The target was a DUF3256 domain-containing protein from Porphyromonas.

Target sequence: MRRLSLSLLTLLIALSATAQRVDIRQLFLSMPQTVMPTLSEERKKDLLAQYDAHKEGRIYTLKEIPNSLTSTASNIRTLTQDYLELQLDEMSSMQLKVLPKGWRGYMISIVLTSEVVPWQSVLIFYDKQWRRLDTLSYFRFPPLAQLVTDPELLNRNDTKRVLSEVGTLAYSYQWSPTELLLSTKVTTFDLPLYQKLYPEAGQWIKPDGVTYQWKRGQLRSQK

Starting minibinder: MTAKEAIKEILEELREKLDNTDSRQDRIIFIFFAYDALSPLVATKKLREDFKKELQEIIDKYLGR

Here is the predicted structure of the unmutated complex.
């Protein structure tokens, strides 16, 4: 009588355990080059080996030749259960974040950040087969009033003139390594050109930006 | 092929991709990919300065000011 109940309980425990997690290392290794063309399977394995060696206090030399434009070799800066941050070179980085979707599903977010495109990030979403999804289905840009220190600044003629002359603003995105939180802020006025042209405009921008929580398959503003 | 020829082909492909989209997000992604592909090919300081200038012209044209 009692032996059948134990077998059923063991099966239920096993099913529950398999439902609970994504292996982020395997997810990173499975990332196709359509997501990041220069990240071959060999390069990704090499970067993971480097990360593991550094955690153990060992020196590891990447097999790929360092980028001649920068002195900085690539490295994984942070690796958690659901987050991987890769510095590609001195001027560029990639974030990988695993996002729960539904009961047992997940989605993937990639953030690419580059100083070549003046401190701009792009926020991208993929399904678990690494097919690209429409970003506007999961994230709506905050109104500019939420990104400035004082919304009344937007009513001033000098502010309106500057924003009209600038046109499209640059943004940064940062996933929390440990929480389902994304921060975004305006970075346009951090650029040397715009600091010269509009030296007061940086003071208009919230230095910490706006934070979003990933909840029920969407990013939702925390305020 | 030579590094110069490879750089030229990557930049021509980049301009074509940028011409075929109005999406700012796609343009940022394409420029990011081209930069990452070009970095190991730009071996000398002189070639690097010429490449940076051309890339800046592309950024100015397709991402605005």
């Amino acid at each position: 009588m009692r032996r059948l109940s134990l077998s059923l309980l063991t099966l239920l425990i096993a099913l529950s355990a398999t439902a609970q997690r994504v292996d982020i290392r395997q997810l990173f290794l499975s990332m196709p080059q359509t997501v990041m063309p220069t990240l071959s399977e060999e390069r990704k394995k090499d970067l993971l080996a480097q990360y593991d060696a550094h955690k153990e206090g060992r020196i590891y030399t990447l097999k790929e030749i360092p980028n001649s434009l920068t002195s900085t070799a690539s490295n994984i800066r942070t690796l958690t259960q659901d987050y991987l941050e890769l510095q590609l070179d001195e001027m560029s980085s990639m974030q990988l974040k695993v996002l729960p979707k539904g009961w047992r599903g997940y989605m993937i977010s990639i953030v690419l950040t580059s100083e070549v495109v003046p401190w701009q990030s792009v926020l991208i979403f993929y399904d678990k087969q690494w097919r690209r999804l429409d970003t506007l289905s999961y994230f709506r840009f905050p109104p500019l009033a939420q990104l400035v220190t004082d919304p009344e600044l937007l009513n001033r003629n000098d502010t309106k003139r500057v924003l009209s002359e600038v046109g499209t603003l640059a943004y940064s995105y940062q996933w929390s390594p440990t929480e389902l939180l994304l921060s975004t802020k305006v970075t346009t006025f951090d650029l040397p050109l715009y600091q010269k042209l509009y030296p007061e405009a940086g003071q208009w921008i919230k230095p910490d930006g706006v934070t979003y929580q990933w909840k029920r398959g969407q990013l939702r503003s925390q305020k | 092929m030579t590094a110069k020829e490879a750089i030229k082909e990557i930049l021509e492909e980049l301009r074509e991709k940028l011409d075929n989209t109005d999406s700012r997000q796609d343009r940022i992604i394409f420029i990011f990919f081209a930069y990452d592909a070009l970095s190991p090919l730009v071996a000398t300081k002189k070639l690097r300065e010429d490449f940076k200038k051309e890339l800046q012209e592309i950024i100015d044209k397709y991402l605005g000011r």

All structures and binding outcomes here came from computation, not measurement.

The first candidate carried V42D, at a binder loop valine that rested against target Leu69. It was predicted to bind far worse than the start and could not be placed reliably on the target. A charge beside leucine may have been costly in this background.

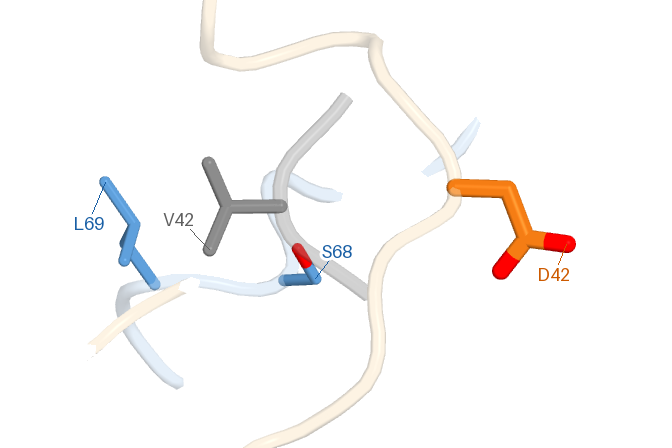
V42D overlaid on the earlier pose, with the old side chain gray, the new one orange, and target Ser68 and Leu69 blue. In every panel, a dashed line is a polar contact in that particular model; a bond that most other predictions lack is treated as absent in the text.

A37L/R48L changed Ala37 in binder helix 2, which grazed target Thr38, and Arg48 in helix 3, which lay against target Leu69. The pair was predicted to impair binding severely. No dependable pose emerged to show which mutation was responsible.

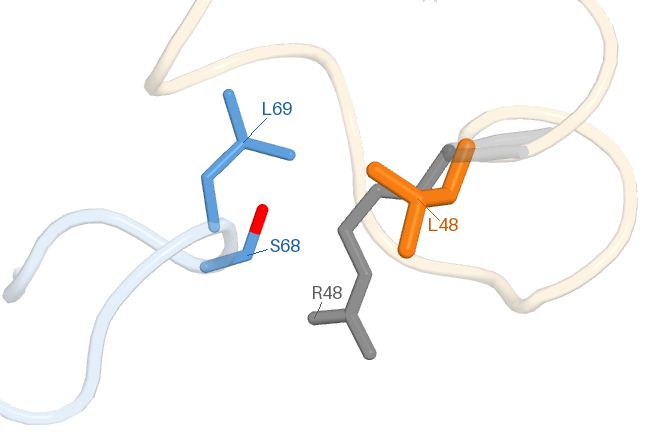
R48L overlaid on the earlier pose, near target Ser68 and Leu69.

D36S/V42D combined the loop aspartate with a change at binder Asp36, which touched target Met36 and hydrogen-bonded to target Thr38. This candidate was predicted to bind much worse, and its placement was uncertain. V42D had done likewise alone, so the serine's share was unknown.

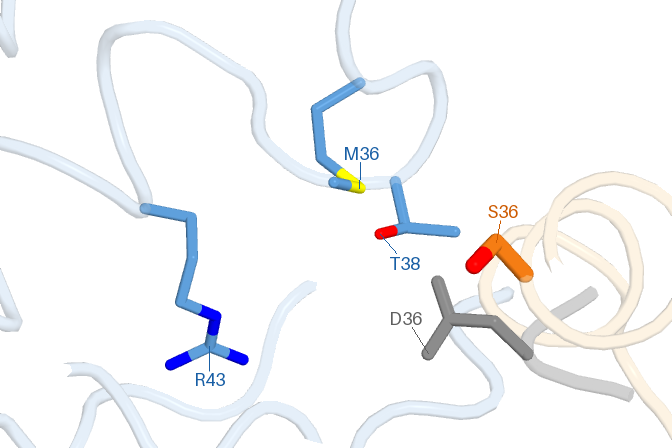
D36S with target Met36, Thr38 and Arg43.

In D36S/V42M, the same serine came with methionine in place of the valine beside target Leu69. The combination was predicted to be highly damaging, again without a trustworthy pose. Keeping position 42 hydrophobic was not enough, perhaps because serine could not reproduce the aspartate's interactions.

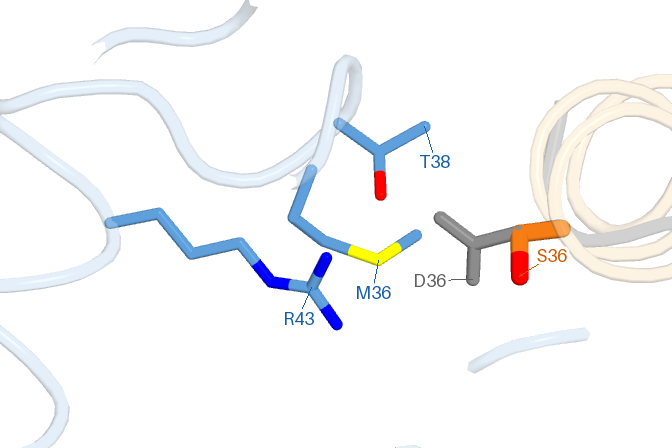
D36S overlaid on the earlier pose, near target Met36, Thr38 and Arg43.

F33W/P40Q altered binder Phe33, which sat against target Val35, Met36 and Pro37, and binder Pro40, which brushed target Asn67 and Ser68. The candidate was predicted to bind far better and became the running best. The tryptophan covered target Thr34, Val35 and Pro37 and hydrogen-bonded to the Val35 backbone, which phenylalanine's ring cannot do. The glutamine hydrogen-bonded to target Thr38 and touched target Thr70. Either new bond, or removing a helical proline, could have contributed.

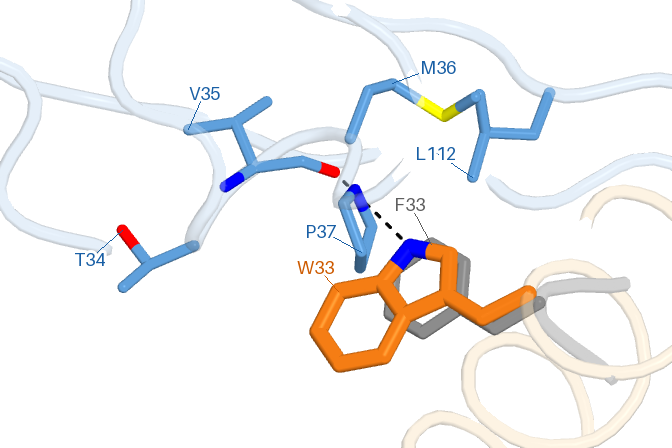
F33W with target Thr34, Val35, Met36 and Pro37.

V42S replaced a binder valine that now only skimmed target Asn67 and Leu69. It was predicted to impair binding. The serine scarcely reached target Pro66. Despite some gains elsewhere, binder Ile31 left target Val117 and binder Arg48 lost a salt bridge to target Glu90, suggesting an indirect cost.

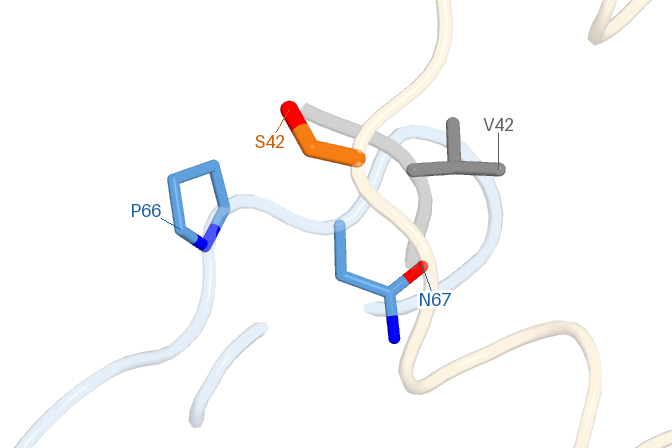
V42S with target Pro66 and Asn67.

Next came D36P/K52L, at binder Asp36, hydrogen-bonded to target Thr38, and binder Lys52, which leaned on target Met91. The candidate was predicted to bind far worse, with no reliable arrangement on the target. Proline lacks aspartate's polar side chain and may also have distorted helix 2.

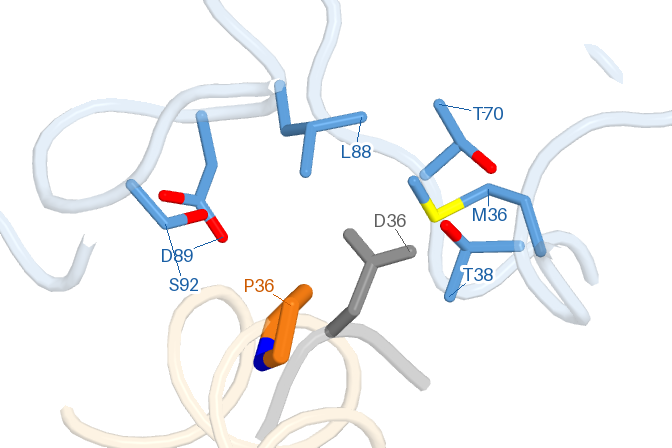
D36P with target Met36, Thr38, Thr70 and Asp89.

Q25S/V42S paired the loop serine with a shortening of binder Gln25, which touched target Val122 and hydrogen-bonded to the target's Arg132, Thr135 and Leu123 backbone. The pair was predicted to be damaging. Binder Ser25 made none of those bonds, probably for lack of reach, although binder Ser42 bonded to the backbone of target Pro66. V42S had fared poorly alone, leaving the cost of Q25S uncertain.

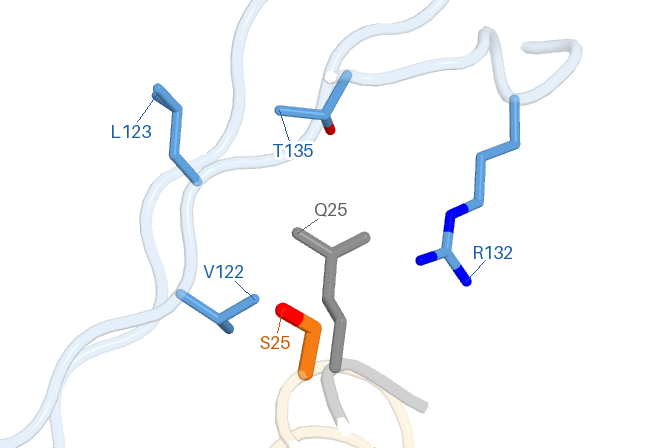
Q25S with target Val122, Leu123, Arg132 and Thr135.

R24D/Y35F changed binder Arg24, which lay on target Thr168, and binder Tyr35, which touched target Val116 and hydrogen-bonded to target Asp89. Together they were predicted to impair binding greatly, and no credible pose remained. The charge reversal, the missing hydroxyl or both might have been responsible.

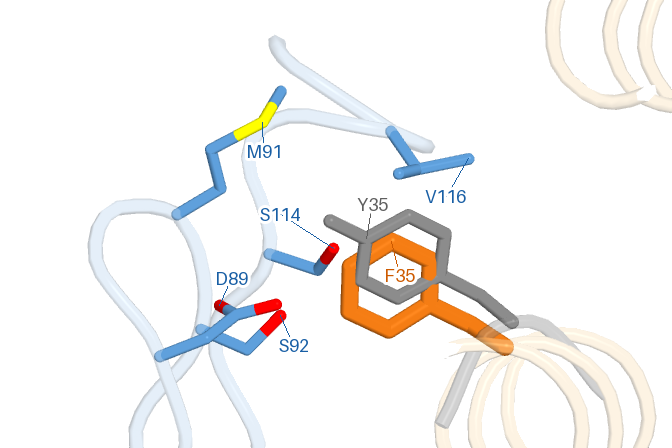
Y35F overlaid on the earlier pose, near target Asp89, Met91 and Val116.

Q40H exchanged the binder glutamine that bonded to target Thr38 and contacted target Thr70. This candidate was predicted to bind worse than the running best. Histidine still touched target Thr38 but hydrogen-bonded to target Arg43 instead, so the flexible amide seemed better suited to the two threonines.

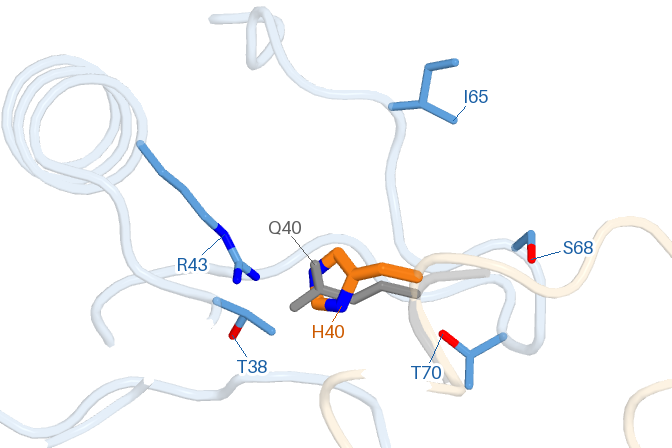
Q40H with target Thr38, Arg43 and Thr70.

K52L, now alone, replaced the helix 3 lysine beside target Met91. It was predicted to be advantageous and joined F33W/P40Q in the running best. The leucine settled against target Val116, and binder Gln40 gained contact with target Pro66. A good hydrophobic match plausibly outweighed binder Ile31 slipping off target Val117.

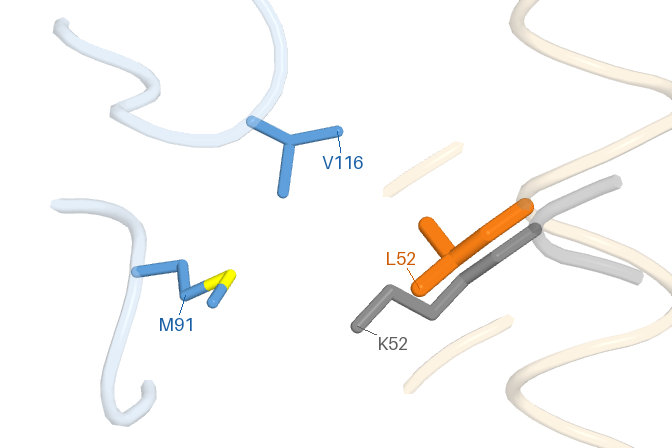
K52L with target Met91 and Val116.

Y35Q/V42H removed the binder tyrosine spanning target Asp89 and Val116, and the valine whose backbone now bonded to target Asn67. The candidate was predicted to bind worse. Glutamine hydrogen-bonded to target Ser114 and histidine to target Asn67, but binder Leu52 parted from target Val116. The new polar contacts may not have repaid the lost packing.

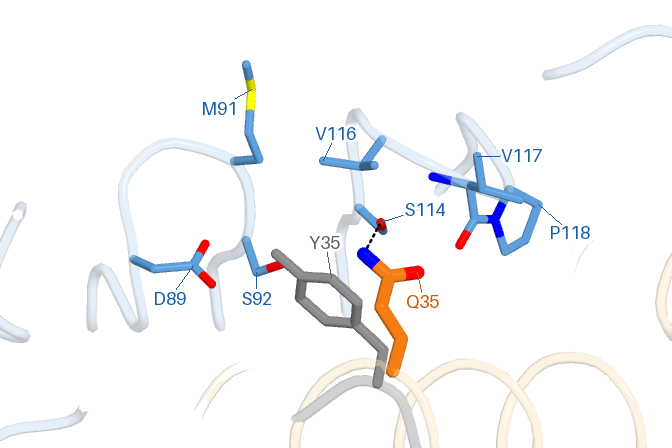
Y35Q with target Asp89, Ser114 and Val116.

I31L/Q56R involved binder Ile31, then without a persistent target contact, and binder Gln56, which just reached target Val116. These mutations were predicted to impair binding. Leucine met target Val117, while arginine found no lasting partner. The contacts did not explain the decline.

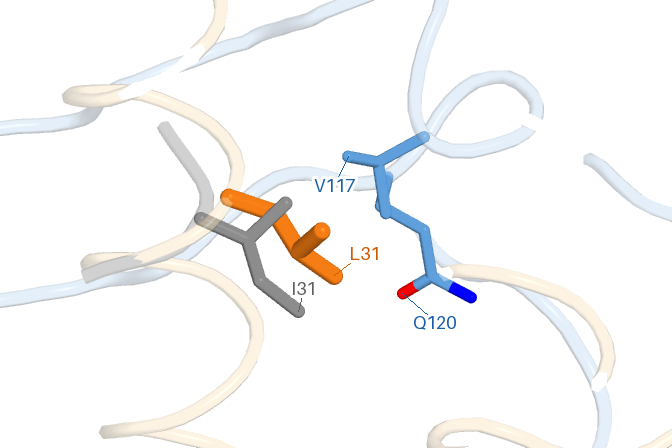
I31L with target Val117 and Gln120.

Q40L put a nonpolar side chain where binder Gln40 bonded to target Thr38 and touched target Pro66. It was predicted to be very damaging. Leucine nestled against target Pro37, Thr38 and Ile65, and backbone bonds formed nearby, but the glutamine's hydrogen bond was gone and binder Trp33 lost its packing with target Val35. As with histidine, giving up that bond appeared costly.

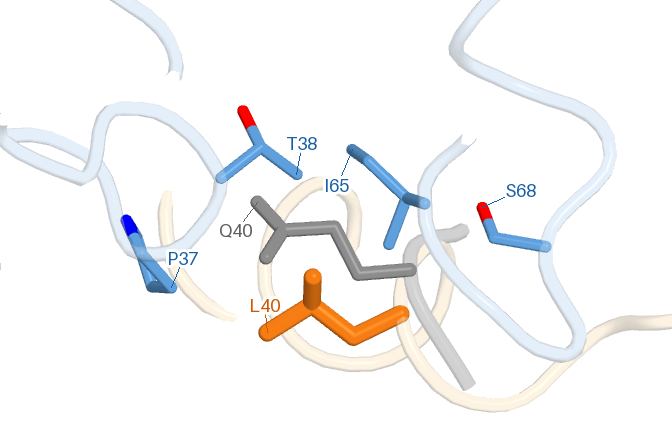
Q40L with the old binder overlaid on the new pose, near target Pro37, Thr38 and Ile65.

F32I/D36S shrank binder Phe32, surrounded by target Met36, Leu88, Ser92, Leu112, Thr113 and Ser114, and binder Asp36, bonded to target Thr38. The candidate was predicted to bind much worse. Isoleucine reached only target Leu112. Serine kept the bond to target Thr38, but the pose shifted, and binder Gln25, Tyr35 and Gln40 each lost a hydrogen bond. Trimming both residues may have unseated the helix.

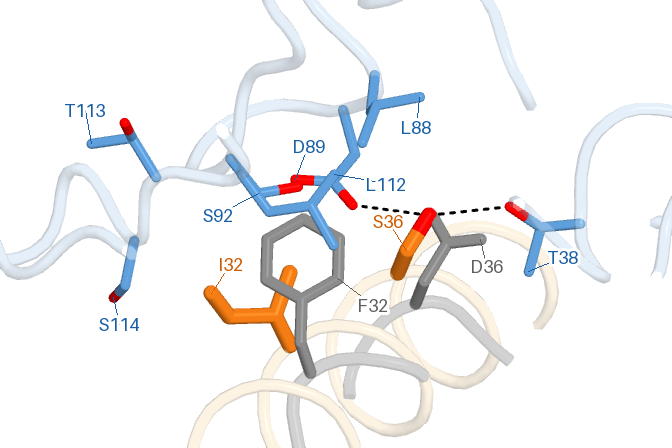
F32I/D36S with target Thr38, Leu88, Leu112 and Ser114.

F32I/V42D replaced the same enclosed phenylalanine along with the loop valine whose backbone bonded to target Asn67. The pair was predicted to improve binding and became the running best. Isoleucine contacted target Leu112 and Ser114, while aspartate hardly touched target Asn67. Binder Ile29, Ile31 and Trp33 gained packing with target Leu112, Val117 and Met36, respectively, perhaps offsetting hydrogen bonds lost by binder Gln25 and Tyr35. Both mutations had appeared in much poorer candidates, so their effects seemed to depend on context, and neither could be credited alone.

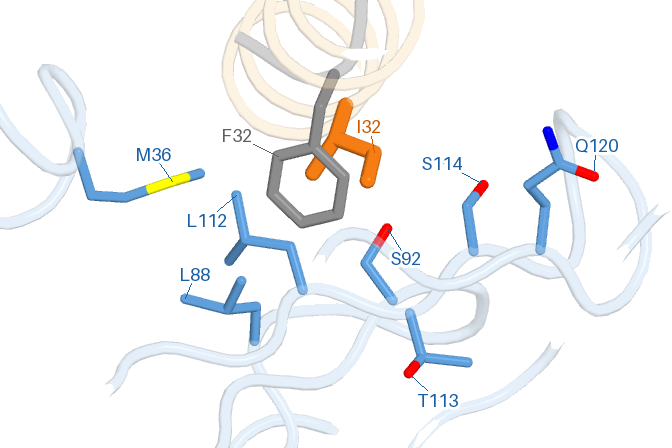
F32I with target Met36, Leu88, Leu112 and Ser114.

The best design overall carried F32I/F33W/P40Q/V42D/K52L and was predicted to bind far better than the start, with a confidently modelled interface.

Final sequence: MTAKEAIKEILEELREKLDNTDSRQDRIIFIIWAYDALSQLDATKKLREDFLKELQEIIDKYLGR

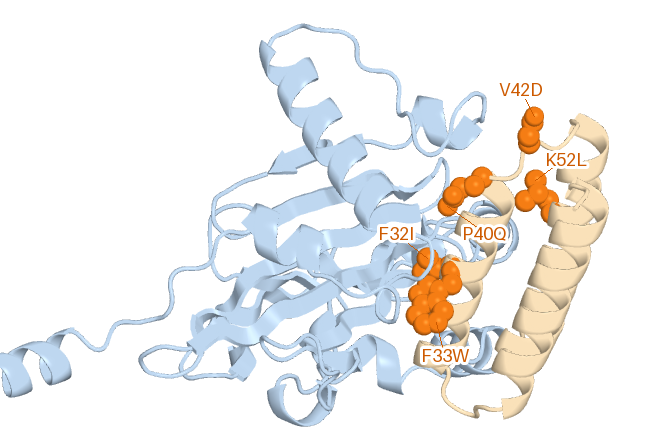
The final complex, with the target pale blue, the binder pale orange and side chains that differ from the start as orange spheres.

The predictions favored an interface carried by binder helix 2. Its isoleucines 28, 29, 31 and 32 covered a largely hydrophobic target surface including Leu112, Val117, Val122 and Ile124. Aromatics able to donate hydrogen bonds suited the flanking sites: binder Trp33 along target Thr34 to Pro37, and binder Tyr35 by target Asp89, Glu90 and Val116. The preferred polar residues were binder Gln25 by target Val122, binder Asp26 paired with target Arg132, binder Asp36 engaging target Thr38 and Arg43, and binder Gln40, which ended against target Thr70. Helix 3 added Arg48, Ile59 and Leu63 against target Leu69, Val116 and Val117, respectively. Leucine was favored over lysine at binder position 52, although its contact did not persist in the final model.

The predictions argued against histidine or leucine at binder position 40 and serine at 42. Less directly, since these came with other mutations, they discouraged replacing binder Arg24, Gln25, Tyr35, Asp36 or Arg48. Isoleucine at 32 and aspartate at 42 were favored only together, in a binder that kept Asp36 and already carried Trp33, Gln40 and Leu52.